# Designing a minibinder for a lettuce Bet v I/major latex protein

The target is a Bet v I/Major latex protein domain-containing protein from Lactuca.

Target sequence: MAQTVNLIGQVEITSGGDVLHDLLRFKPNDIPPMCSNKMYRCDLLSGQRGDVGSTICWNFTNDGKPQASKQIIEAVDEKNHKIVFKVIGGELVEIYKTFTIIFHVEEKGGKKFAIYTYAFEKPDEDVPYPTSLMDFMTTILKEMDENASRK

Starting binder: MSDLFLIESKRNGNKVTAKAYELIDGKLKKIAEKVVEVPESEKTRTFEVTLDDGRKIRLPAIIL

Modelled complex:
Amino acid sequence: MAQTVNLIGQVEITSGGDVLHDLLRFKPNDIPPMCSNKMYRCDLLSGQRGDVGSTICWNFTNDGKPQASKQIIEAVDEKNHKIVFKVIGGELVEIYKTFTIIFHVEEKGGKKFAIYTYAFEKPDEDVPYPTSLMDFMTTILKEMDENASRK
Amino acid sequence: MSDLFLIESKRNGNKVTAKAYELIDGKLKKIAEKVVEVPESEKTRTFEVTLDDGRKIRLPAIIL
């Protein structure tokens, strides 16, 4: 039986938690100029932008290799600036049986943190953890926050 | 510097074995192992883990 794995990263942020949530959910195509086009397009495939149940395709370049990830917005919790993307197509679900991406914001000791979680099932023990992808997303989140803070 | 954590879980009915790790320079350092009661109807659980330096951290996890 496959294990459920949650790989969890966090980044201290200075912009409002609603700012980063709204970029990911409602204005993902404002992100490319903030991150030097590391994520360069988010297409709406079905439904309405930002709605639970809508499907999207994130297009990004990691290590010079363009990739696409088809996702459905599975859940939203605006109070916690939380958004849940379930991966439904692309390389991640070819490698892992399930793959869910969760973004939310926590405030601790007067500081704000963006929490970015990958929840997935590994088909066997030899499948590597997606640490390179998490490092990539950590970089993007920092760049988004820096650009949002300057505005 | 960003902190990375990892929780591996196995469900056996209502009992979930959770192993928590800190990921440092590509290597896993085990920081906790717990068996907790999580009904099959609950798909998420937040784990509180104490690091070697005494910090307590909260790790939200999806459990399938």

All structures and outcomes here are computed predictions, and none is measured in a laboratory.

## The binder's first and fifth strands

The first design combines L4K and I62V. Binder Leu4, on the first strand, only grazes the target, while Ile62, on the fifth, lies against target Thr100, Ile102 and Ala119. The predicted outcome is a gain of affinity, and this design becomes the running best. Lys4 rests on target Met134 and forms a salt bridge with Asp135; Val62 keeps the Ala119 contact and a backbone hydrogen bond to target Asn6. The charge pair may help, but neither substitution is tested alone.

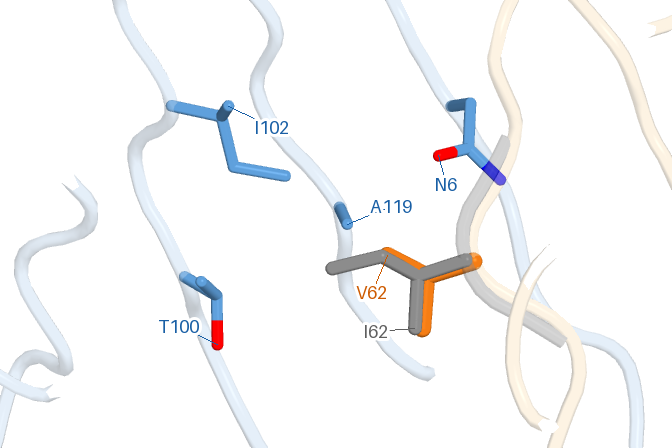
I62V beside target Asn6, Thr100, Ile102 and Ala119, with the old side chain gray, the new one orange and target residues blue. These views use one predicted model apiece and draw its polar contacts as dashes; the text goes by what most predictions agree on, which may be fewer bonds.

Next come E8L and I63Y. Binder Glu8 touches target Gln3 and hydrogen-bonds to Tyr129; Ile63 brushes target Thr4. Incorporating them is expected to reduce affinity, so, as with any design that brings no gain, neither is carried forward. Leu8 reaches target Val5 but cannot make the hydrogen bond, a plausible cost, and several other contacts disappear.

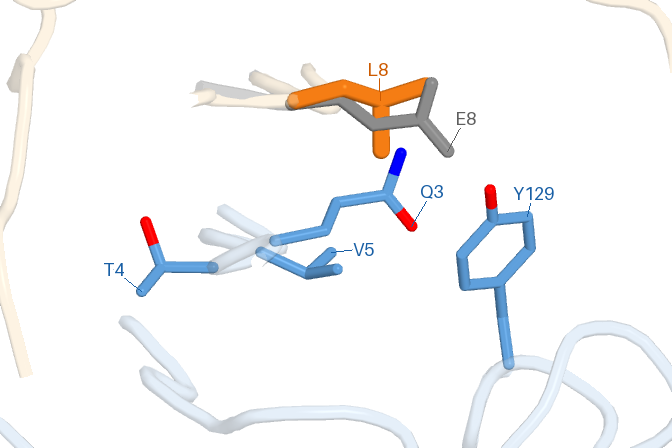
E8L with target Gln3, Thr4, Val5 and Tyr129.

D3S and L64K alter binder Asp3, hydrogen-bonded to target Gln10, and Leu64, which meets target Thr4 and Glu121. The model suggests that affinity stays where it was. Lys64 gains a salt bridge to Glu121, but hydrogen bonds to Thr4 and Gln10 are lost, perhaps offsetting it.

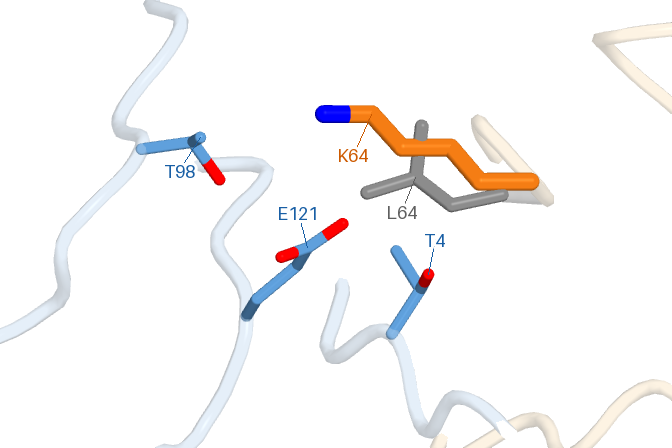
L64K with target Thr4, Thr98 and Glu121.

S9T and V62T change binder Ser9, paired with target Thr4, and Val62, beside target Ala119. This binder is predicted to bind about as strongly as the running best. Thr9 preserves the pairing, and Thr62 apparently trades nonpolar contact for hydrogen bonding near target Thr4 and Asn6.

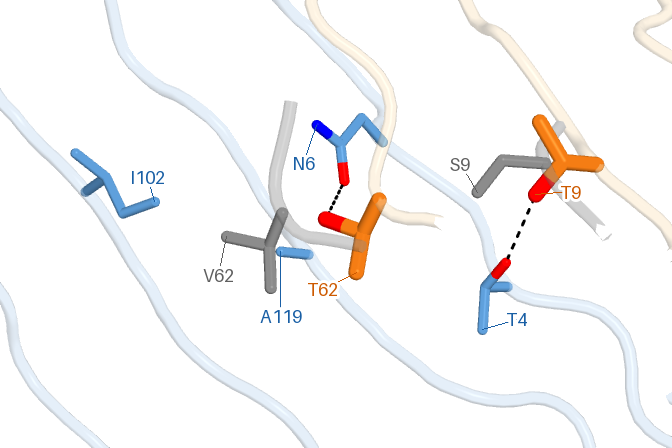
V62T and S9T with target Thr4, Asn6, Ile102 and Ala119.

F5D and L6I replace binder Phe5, whose backbone pairs with target Ile8, and Leu6, nestled against target Val5, Leu7 and Tyr129. In the prediction, the pair appears neutral. Yet the pose changes: Asp5 loses the pairing and Ile6 meets target Met134. A similar outcome can hide a different arrangement.

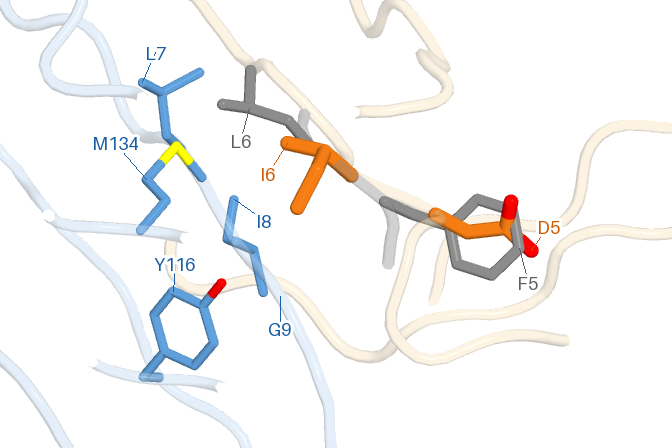
L6I and F5D, with the old binder laid onto the new pose, near target Leu7, Ile8, Gly9 and Met134.

K10W and V62H affect binder Lys10, against target Gln3, and Val62, against target Ala119. The predicted outcome is no real change in affinity. Trp10 adds contact with target Met1, and His62 with target Ile102, so both sites seem to have room for rings.

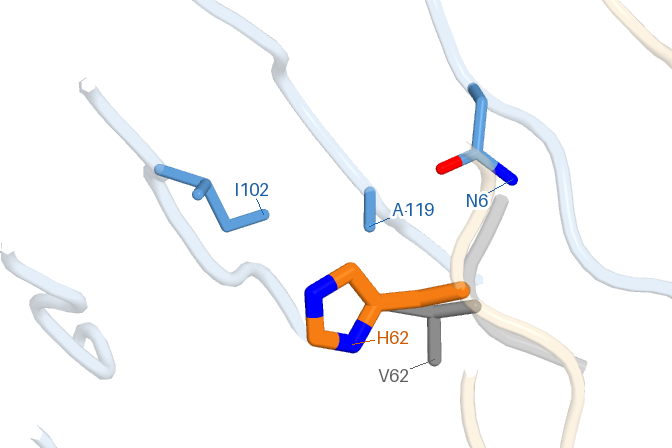
V62H with target Asn6, Ile102 and Ala119.

## Around target Ile8

Consider S2L with I7M. Binder Ser2 touches target Val11, while Ile7 pairs with target Asn6 and leans on Ile8. These substitutions are expected to reduce affinity. Leu2 adds contact with target Thr138, but Met7 loses Ile8, possibly because its flexible chain is less suited to a strand than branched isoleucine.

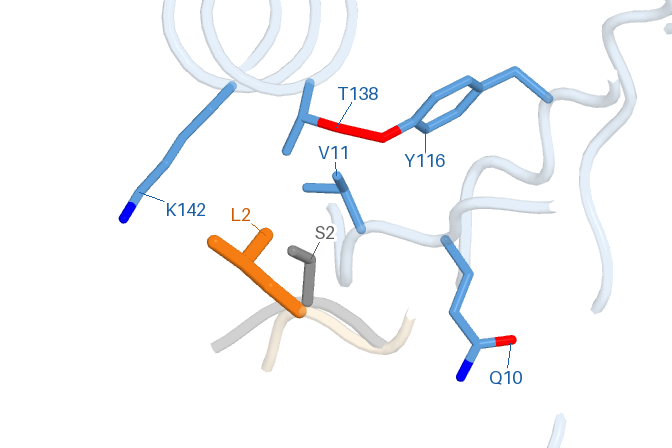
S2L with target Gln10, Val11, Thr138 and Lys142.

I7H and L64S revisit binder Ile7, beside target Ile8, and Leu64, beside target Glu121. The model puts affinity lower than in the running best. Ser64 exchanges that contact for another hydrogen bond to target Thr4, and His7 loses Ile8. The repeated loss points toward position 7, without isolating it.

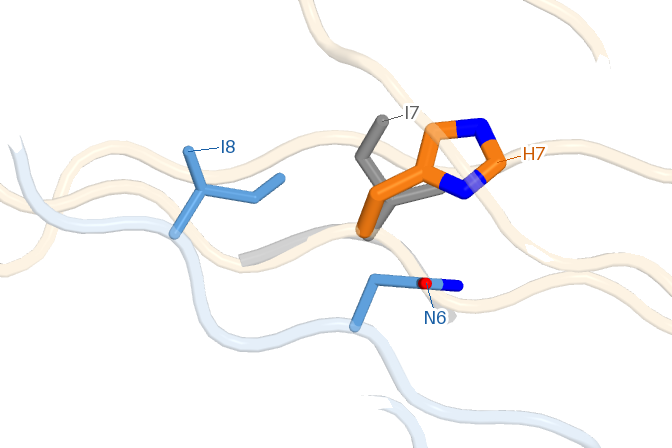
I7H with target Asn6 and Ile8.

R11V and L59K replace binder Arg11, which skims target Met1 and Ala2, and Leu59, which lies on target Ile8. The binder is predicted to bind more weakly. Lys59 retains Ile8 and hydrogen-bonds to target Gln10, but sits close to target Lys108, where like charges probably repel.

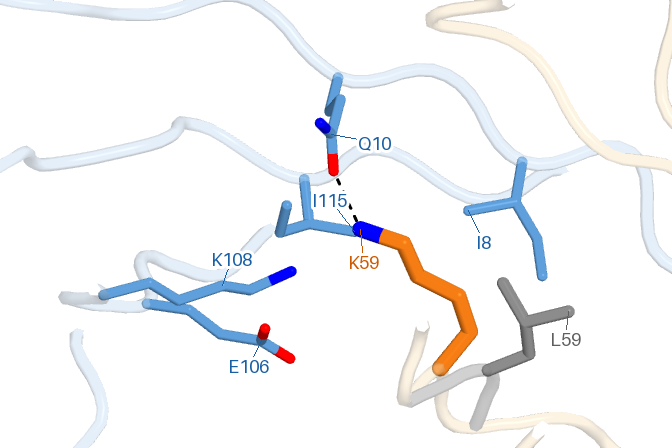
L59K with target Ile8, Gln10, Glu106 and Lys108.

F5L and R58E change binder Phe5, paired with target Ile8, and Arg58, salt-bridged to target Glu106. Together they appear to compromise predicted binding. Leu5 keeps the pairing, but Glu58 has no lasting contact, and binder Leu59 leaves Ile8. Reversing the charge opposite Glu106 is the likelier cause.

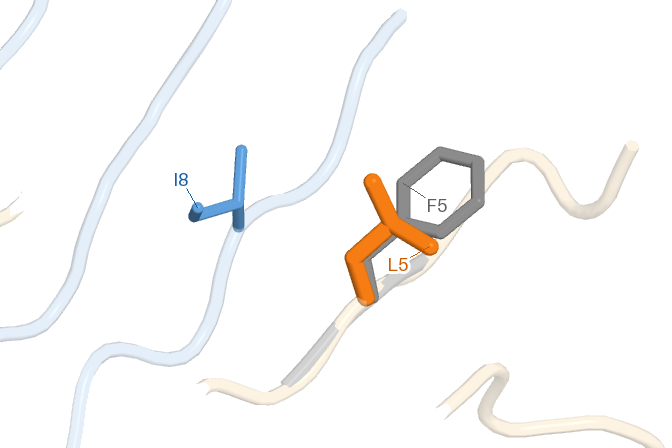
F5L with target Ile8.

## The binder's N-terminus and the site near target Lys82

M1S and P60E alter binder Met1, which has no stable contact, and Pro60, lightly touching target Asn6, Ile8, His104 and Thr117. The predicted outcome is a gain of affinity, and both join the running best. Glu60 forms a salt bridge with target Lys82, Ser1 makes only glancing contacts, and binder Arg11 pairs with target Ala2. The bridge is a plausible reason, although the substitutions are not separated.

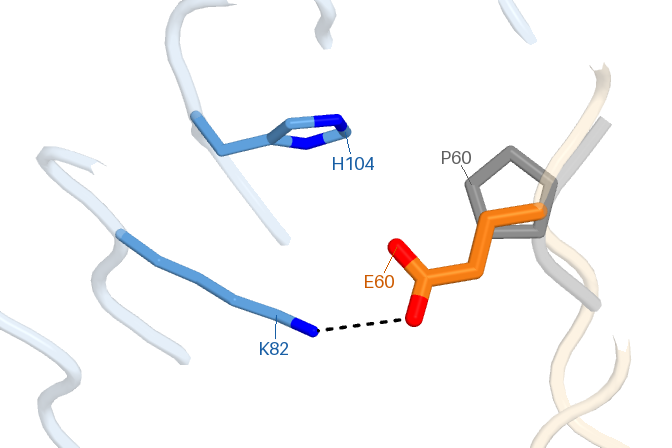
P60E with target Lys82 and His104.

## Along the paired strands

I7V and K10R change binder Ile7, paired with target Asn6, and Lys10, against target Met1 and Gln3. Incorporating them is not expected to alter affinity. Arg10 makes only light contact, and Val7 keeps the pairing. Valine, like isoleucine, branches at its beta carbon, which may be what this position prefers.

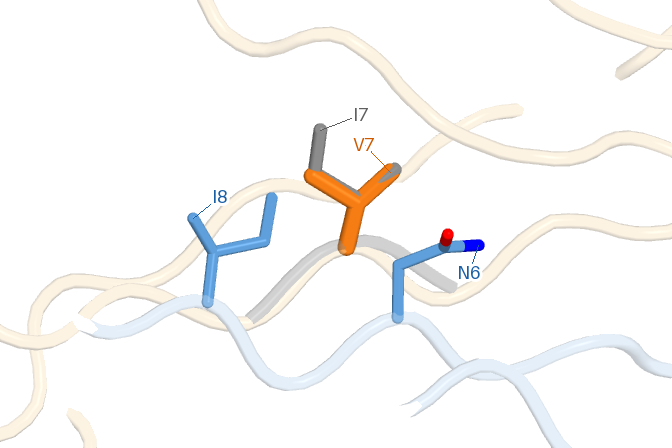
I7V with target Asn6 and Ile8.

S9T with K10R concerns binder Ser9, bonded to target Thr4, and the same Lys10. The model leaves affinity where it was. Thr9 preserves the bonds, and Arg10 now forms a salt bridge with target Glu125, perhaps too exposed to contribute much.

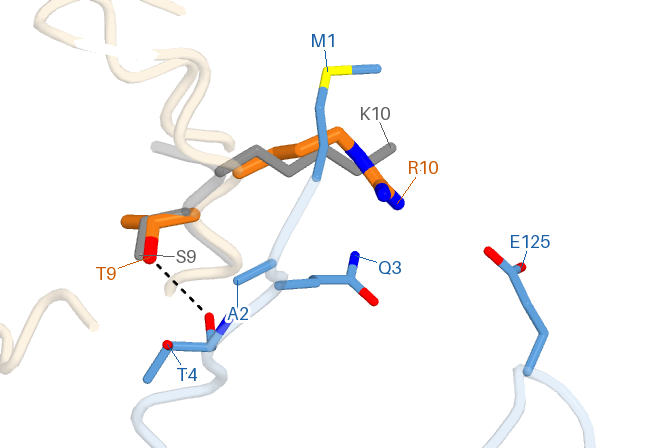
K10R and S9T with target Met1, Gln3, Thr4 and Glu125.

S2V and S9T replace binder Ser2, now only grazing the target, and Ser9, opposite target Thr4. Predicted binding is about as strong as before. Val2 settles against target Val11 and Thr138, and Thr9 again mimics serine; the contacts do not explain why the added packing brings nothing.

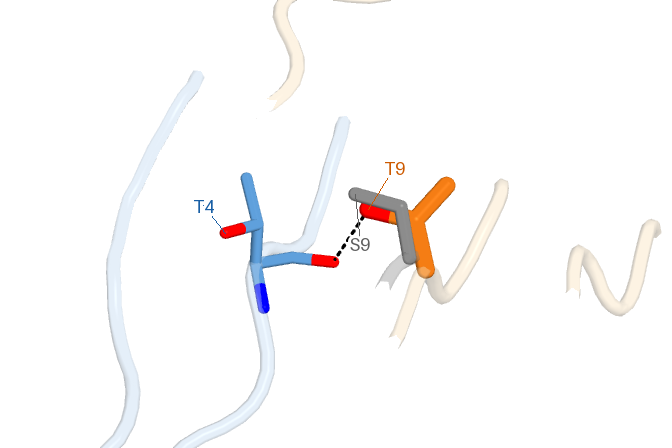
S9T with target Thr4.

D3E and K4L change binder Asp3, paired with target Gln10, and Lys4, which meets target Met134 and Asp135. Computationally, they appear neutral. Glu3 adds a hydrogen bond to Gln10, while Leu4 keeps Met134 but loses the salt bridge. That bridge therefore seems dispensable here, a caution against crediting it for the first gain.

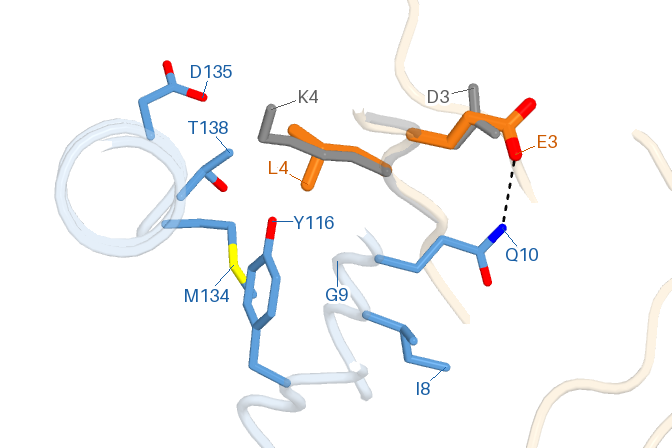
K4L and D3E with target Gln10, Met134, Asp135 and Thr138.

D3E with S9T alters binder Asp3 and Ser9, facing target Gln10 and Thr4. The predicted outcome is essentially unchanged affinity. Both pairings survive and Glu3 again bonds to Gln10, an addition that seems to count for little.

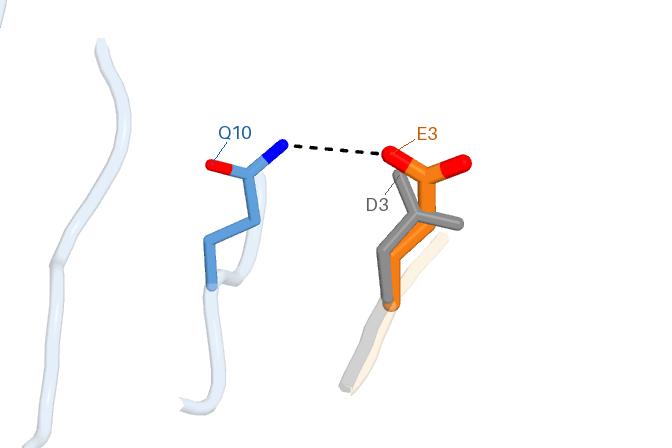
D3E with target Gln10.

D3Y and F5L replace binder Asp3 and Phe5, paired with target Gln10 and Ile8. They are not expected to alter affinity. Both pairings persist, Tyr3 adds a hydrogen bond, and binder Ser1 gains contacts as others fade. Tolerance of Leu5 here strengthens the suspicion that R58E caused the earlier loss.

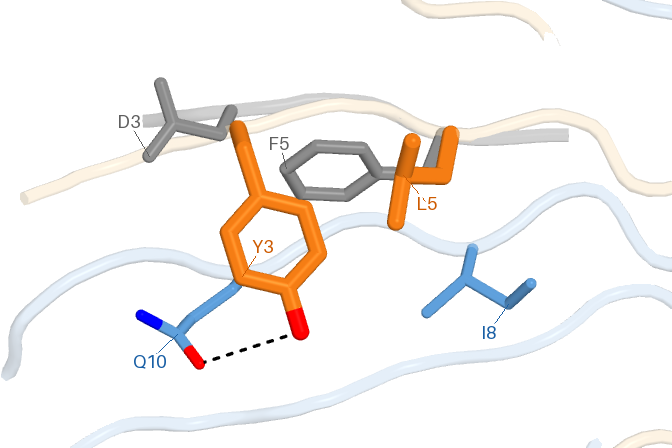
D3Y and F5L with target Ile8 and Gln10.

E8R and L64N change binder Glu8, hydrogen-bonded to target Tyr129, and Leu64, against target Thr4 and Glu121. The model suggests that affinity holds steady. Asn64 hydrogen-bonds to Glu121, and Arg8 keeps the Tyr129 bond despite its opposite charge. Hydrogen bonding may thus matter more than charge at position 8.

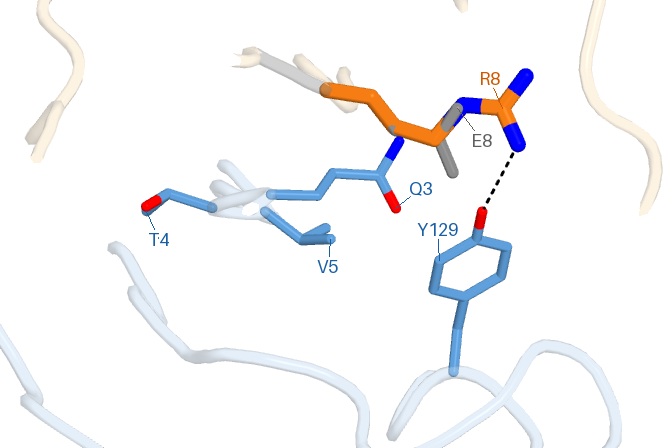
E8R with target Gln3, Thr4, Val5 and Tyr129.

## What the predictions favor

The best design carries M1S, L4K, P60E and I62V. It is predicted to bind far better than the starting binder, with a confidently modelled interface.

Final binder: SSDKFLIESKRNGNKVTAKAYELIDGKLKKIAEKVVEVPESEKTRTFEVTLDDGRKIRLEAVIL

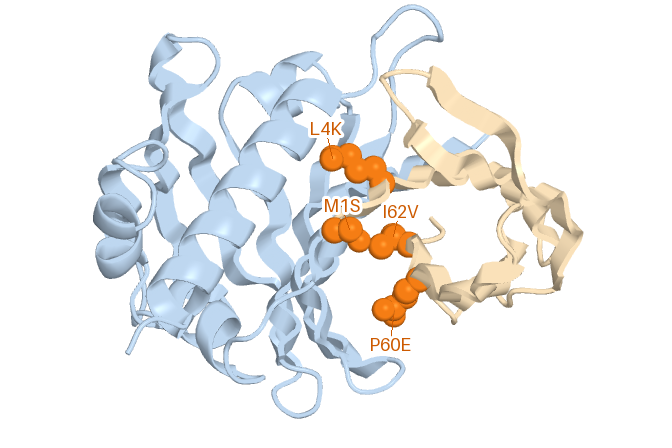
The final complex, with the target pale blue, the binder pale orange and side chains that differ from the start as orange spheres.

The predictions favor a binder strand whose positions 3, 5, 7, 9 and 11 pair with the backbone of target Gln10, Ile8, Asn6, Thr4 and Ala2. Position 3 accepts varied side chains, position 7 seems to prefer isoleucine or valine, and position 9 takes serine or threonine. Binder Leu6, Leu23 and Leu28 supply nonpolar contact around target Tyr129 and Thr131, and position 8 appears to need a hydrogen-bonding partner for Tyr129. At position 4, either lysine or leucine can cover target Met134.

On the binder's fifth strand, the favored pattern is a positive residue at 58 facing target Glu106, a nonpolar one at 59 against target Ile8, and an acidic one at 60 facing target Lys82. Valine suits position 62, though threonine and histidine are tolerated.

Avoid an acid at binder position 58, lysine at 59, leucine at 8, and methionine or histidine at 7. Each accompanies a predicted loss, always alongside another substitution, so these warnings remain inferences.